Design review of a minibinder for the pentacotripeptide-repeat region of a PRORP domain-containing protein

The starting design was a 66-residue helical minibinder that laid its second and third helices across a mostly helical face of the target, the pentacotripeptide-repeat region of a PRORP domain-containing protein from the BOP clade. All structures and binding outcomes here were computed, not measured.

Target sequence: MKRTEEALGVLLHRMPDDLPNAISYSVILKSFCDSGRSQLALDLLQMMAKKGADHSPDVVAYNMVIDGFFKEGEVSKACDLFHEMIQQGVVPTVVTYNSVIDALCKARAMDKAEVVLRSMVHNGVHPNTVTYNSLIQGLWDS

Starting design: PTKEELEEMFQKRIEELEAKGVVTEEDAFEAIMEILNTAAAENNPGFIPVYQDGIERVLSLYKASQ

From helix 2, the binder's Ala28, Phe29, Ile32 and Met33 covered the target's Leu44, Met47 and Met48, while Leu36 met target Tyr25. From helix 3, Ile48, Tyr51, Ile55 and Leu59 followed a hydrophobic strip from target Val27, Ile28 and Phe32 to Met47. Binder Gln52 hydrogen-bonded to target Ser31 and Arg37, and binder Glu25, Glu56 and Lys63 formed salt bridges with target Lys50, Arg37 and Asp43, respectively.

Round 1 applied E30A and L36P, and predicted affinity decreased. Binder position 30 had no lasting target contact in either form, but Pro36 lost the leucine's contact with target Tyr25, which binder Ile32 and Met33 now reached. Proline lacks a backbone amide hydrogen and may have disturbed helix 2.

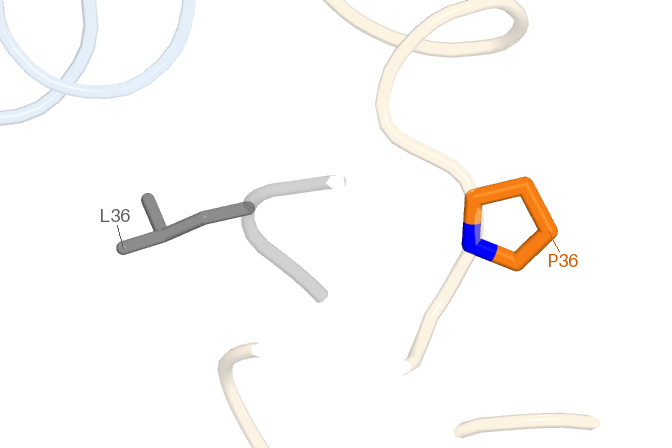
L36P, with the old binder laid onto the new pose and no target residue near enough to draw; close-ups show old side chains in gray, new ones in orange and target residues in blue. These views use one predicted model apiece and draw its polar contacts as dashes; some don't hold up in repeat predictions, and the text doesn't count them.

Round 2, R13Q with I32F, ranked far worse, and the binder could not be placed reliably. Its Arg13 had been away from the interface, whereas Ile32 had rested against target Leu44, where a rigid ring may have been too bulky.

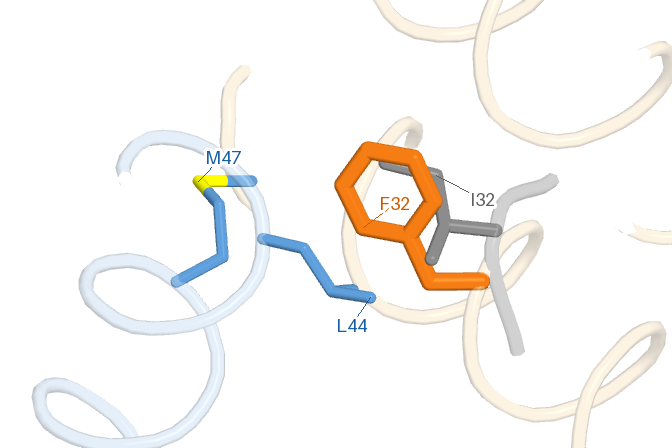
I32F beside target Leu44 and Met47.

The calculation strongly disfavored round 3's E25Q, N37W, I48Q and Q52I, leaving the pose uncertain. These edits removed the charge paired with target Lys50, put a polar group where isoleucine had met target Val27, and gave up the hydrogen bonds of binder Gln52. No single cause could be separated out.

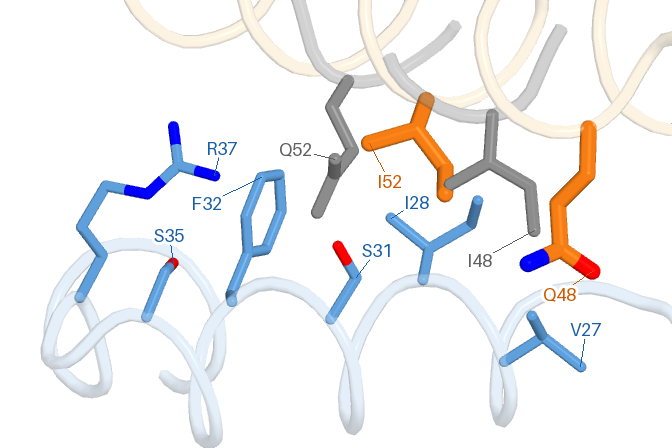
Q52I and I48Q among target Val27, Ile28, Ser31, Phe32, Ser35 and Arg37.

In round 4, P1M and V22T ranked better and entered the baseline. Neither loop position touched the target steadily, before or after. Binder Ala39 gained contact with target Ile23 and binder Ile48 lost target Val27, but this did not clearly explain the improvement.

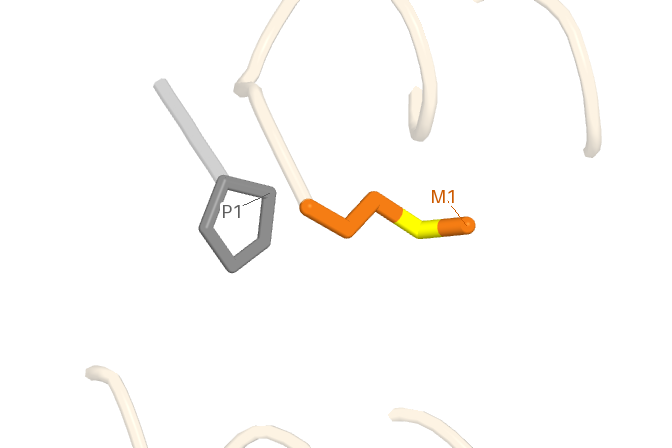
P1M, with no target residue near enough to draw.

Round 5's A28V and L36F were predicted to weaken binding greatly. Binder Val28 engaged target Met47 more fully than alanine had, and Phe36 kept target Tyr25 while trading Met48 for Ile28 and Leu44. However, binder Phe29 lost target Met47 and binder Ile32 lost target Leu44, suggesting that the added bulk displaced neighbors.

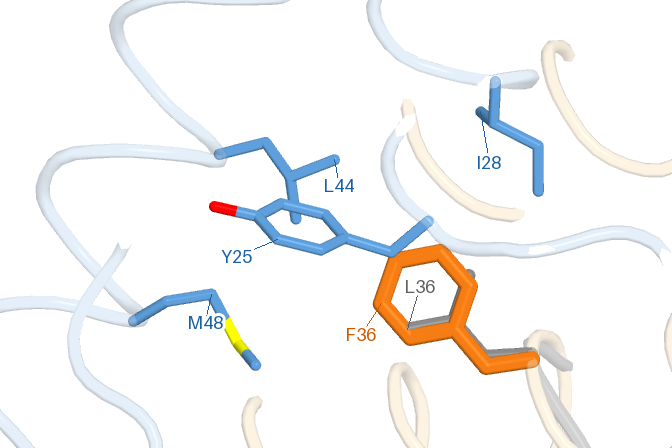
L36F with target Tyr25, Ile28, Leu44 and Met48, the old binder laid onto the new pose.

Round 6 combined E26D, L36Y, Y51H and L59F and ranked far worse, with no dependable pose. The edits shortened the acid paired with target Lys51 and altered side chains facing target Tyr25, Ile28 and Asp43, so the loss could not be assigned to any one.

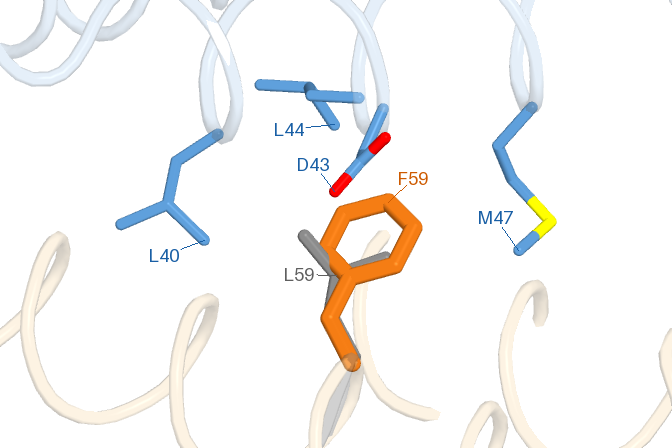
L59F near target Leu40, Asp43, Leu44 and Met47, the variant laid onto the earlier pose.

With L59F and S60N in round 7, predicted affinity increased sharply, and both joined the baseline. Binder Leu59 had been contacting only target Asp43, while Phe59 also reached Leu44 and Met47, although binder Ile32 lost Leu44. Position 60 stayed clear of the target. The ring's wider hydrophobic coverage was the likelier cause, and round 6 had evidently not been a fair test of it.

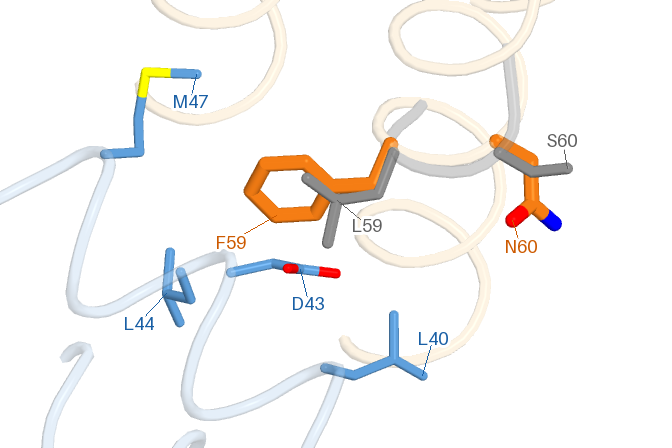
L59F and S60N with target Leu40, Asp43, Leu44 and Met47.

L36A and Q52L, in round 8, were heavily disfavored. The pose shifted, with binder Ala36 leaving target Tyr25 and only grazing Ile28, and binder Met33 losing target Met48. Binder Leu52 lay against target Ile28, Ser31, Phe32 and Arg37 without the glutamine's hydrogen bonds. Alanine may have been too short to support helix 2.

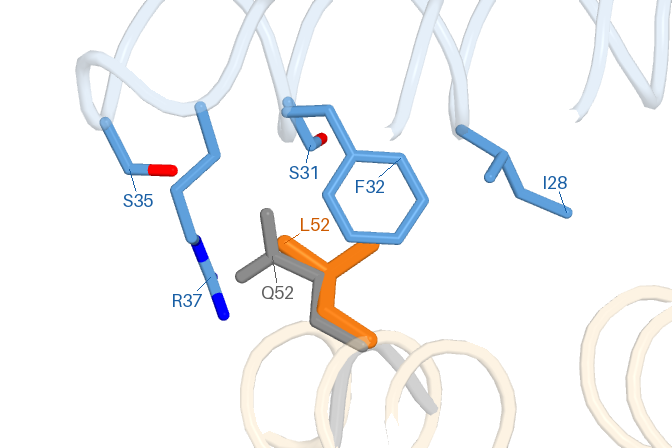
Q52L with target Ile28, Ser31, Phe32, Ser35 and Arg37, the old binder laid onto the new pose.

Round 9 made the loop edits N43F and N44M and ranked worse. Binder Asn43 had hydrogen-bonded to the backbone of target Ile23, whereas Phe43 touched Val27 instead, and binder Met44 lost the asparagine's light contact with Ile23. New contacts with target Ser24 and Ile28 elsewhere apparently did not compensate.

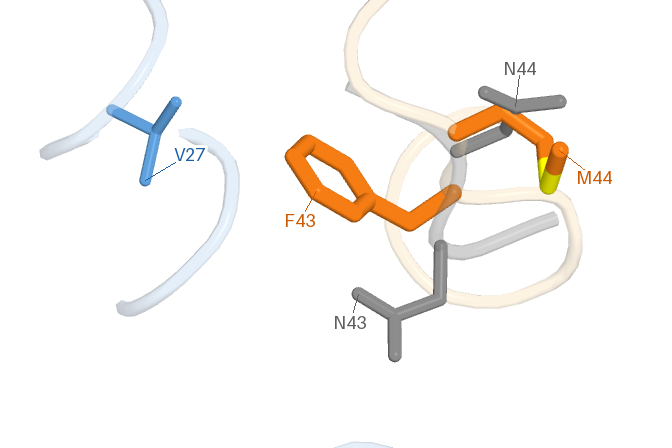
N43F and N44M near target Val27, the old binder laid onto the new pose.

For E26A, A40L, Y51I and F59Y in round 10, predicted affinity fell steeply and no trustworthy pose emerged. Binder Ala26 could not pair with target Lys51, and Tyr59 brought a hydroxyl to a largely nonpolar site. Either might have mattered, as might the edits at binder positions 40 and 51, which had only brushed the target.

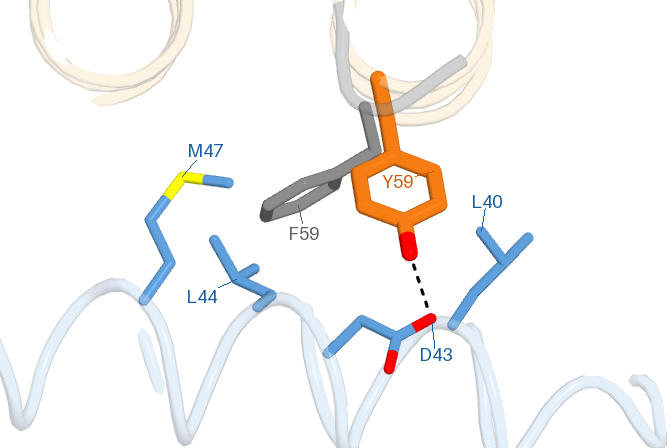
F59Y with target Leu40, Asp43, Leu44 and Met47.

Round 11 brought F10H, A40K, F47L and Q52A, which were predicted to strengthen binding and were all carried into the baseline. Binder positions 10 and 47 remained off the interface, and Lys40 skimmed target Leu19 and Ala22 in place of Ile23. Binder Ala52 gave up the glutamine's hydrogen bonds but still met target Phe32. As the pose shifted, binder Ile32 reached target Met47, binder Ile48 regained target Val27, and binder Asp53 formed a salt bridge with target Arg37. The smaller residue may have let helix 3 reseat, though no edit was isolated.

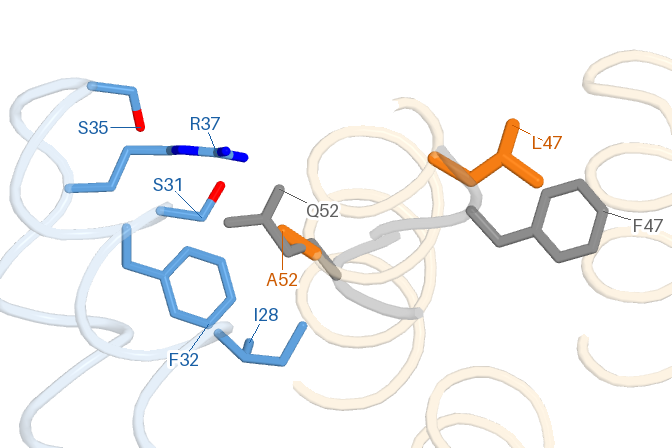
Q52A and F47L with target Ile28, Ser31, Phe32, Ser35 and Arg37.

Predicted affinity decreased with round 12's I32V and A52T. Binder Val32 kept target Met47, and Thr52 added contact with target Ile28 and a hydrogen bond to Arg37. Yet binder Ile48 and Ile55 lost target Val27 and Ile28, respectively, so the local gain may have cost packing along helix 3.

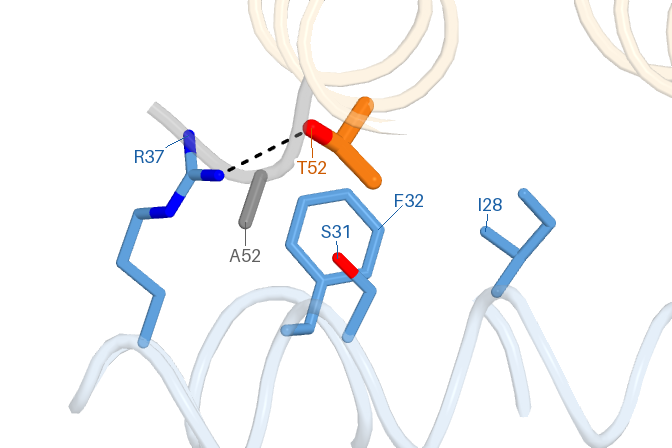
A52T with target Ile28, Ser31, Phe32 and Arg37.

Round 13 tried L36I, K40R, I48V and E56K and ranked far worse, without a credible pose. Binder Lys56 replaced the acid paired with target Arg37, plausibly turning attraction into repulsion. The side chains facing target Tyr25, Val27 and Ile28 changed too, leaving the cause unresolved.

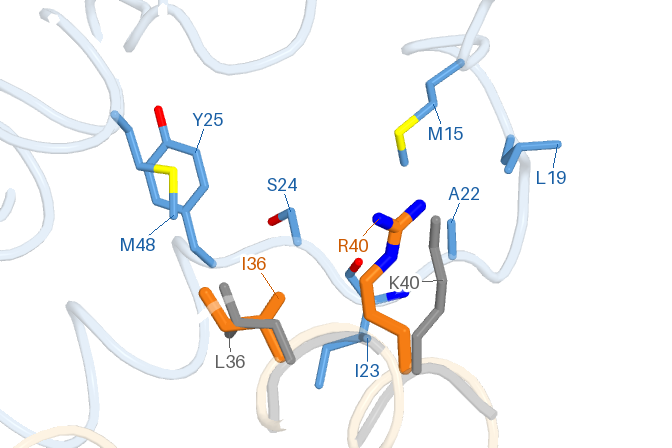
K40R and L36I near target Met15, Leu19, Ala22, Ile23, Ser24, Tyr25 and Met48, the variant laid onto the earlier pose.

In round 14, L36Y and A52Q were strongly disfavored, and the binder's placement was unreliable. Glutamine had served at binder position 52 in earlier baselines, which cast more suspicion on the larger tyrosine facing target Tyr25, although glutamine might no longer have suited the shifted pose.

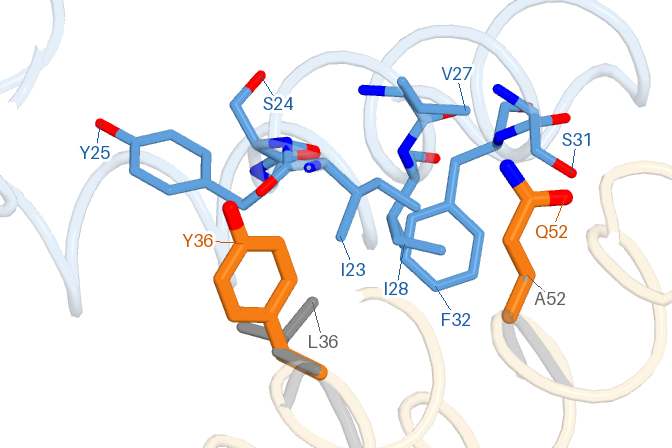
L36Y and A52Q near target Ile23, Ser24, Tyr25, Val27, Ile28, Ser31 and Phe32, the variant laid onto the earlier pose.

K40D and A52L left predicted affinity about the same in round 15, and the baseline stood. Binder Asp40 hydrogen-bonded to target Asn21 and touched Ser24, while Leu52 extended beyond target Phe32 to Ile28, Ser31 and Arg37. Lost contacts from binder Met33, Leu36 and Ile55 may have offset these gains. Leucine's acceptance here hinted that L36A had been the costlier edit in round 8.

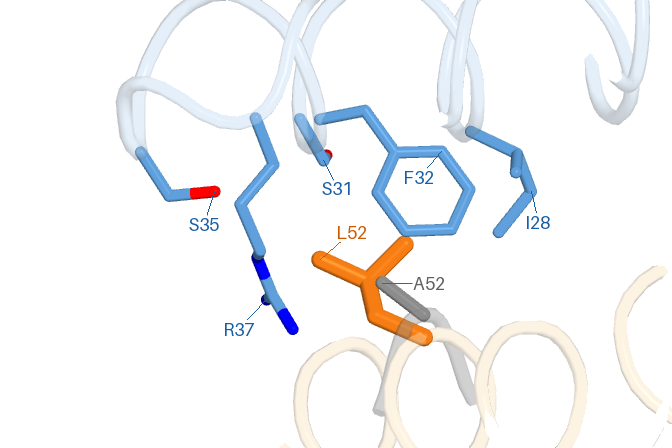
A52L with target Ile28, Ser31, Phe32, Ser35 and Arg37.

Round 16's I48K and E56D were predicted to weaken binding severely and gave no convincing pose. Binder Lys48 put a charge where isoleucine had covered target Val27 and Ile28, and the shorter Asp56 may have struggled to reach target Arg37 and Leu40.

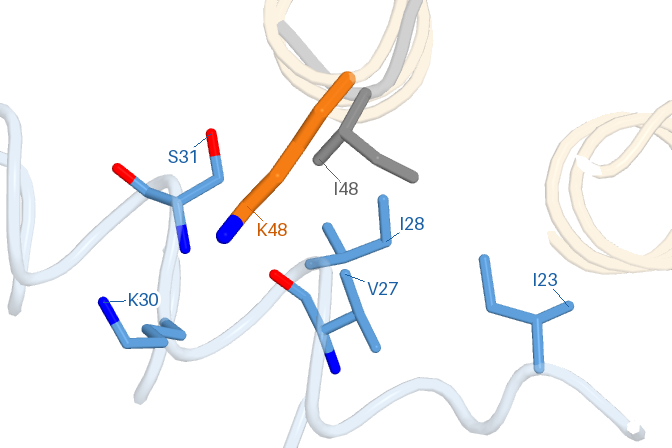
I48K near target Ile23, Val27, Ile28, Lys30 and Ser31, the variant laid onto the earlier pose.

The best design was the round 11 baseline, carrying P1M, F10H, V22T, A40K, F47L, Q52A, L59F and S60N. It ranked far better than the start, with a confidently predicted interface.

Final design: MTKEELEEMHQKRIEELEAKGTVTEEDAFEAIMEILNTAKAENNPGLIPVYADGIERVFNLYKASQ

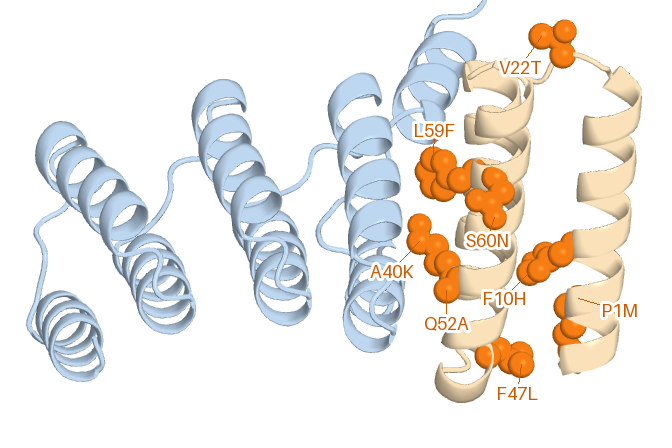
The final complex, with the target pale blue, the binder pale orange and side chains differing from the start as orange spheres.

On this target, the predictions favored a closely fitted hydrophobic center. Binder Phe59 covered target Leu40, Leu44 and Met47; binder Phe29, Ile32 and Met33 covered target Met47, Met48 and His55; and binder Ile48, Ala52 and Ile55 covered target Val27, Ile28 and Phe32. Position 52 accepted alanine or leucine and did not need hydrogen bonds. Around the edge, the favored design paired its Glu25 and Glu26 with target Lys50 and Lys51, its Asp53 and Glu56 with target Arg37, and its Lys63 with target Asp43.

The predictions also favored keeping binder Leu36 against target Tyr25, since every variant replacing it ranked lower. The same held for binder Ile32, Ile48 and Glu56, though always alongside other edits. Bulkier side chains at 32 or 36, polar ones at 48 and a shortened or reversed charge at 56 therefore looked best avoided.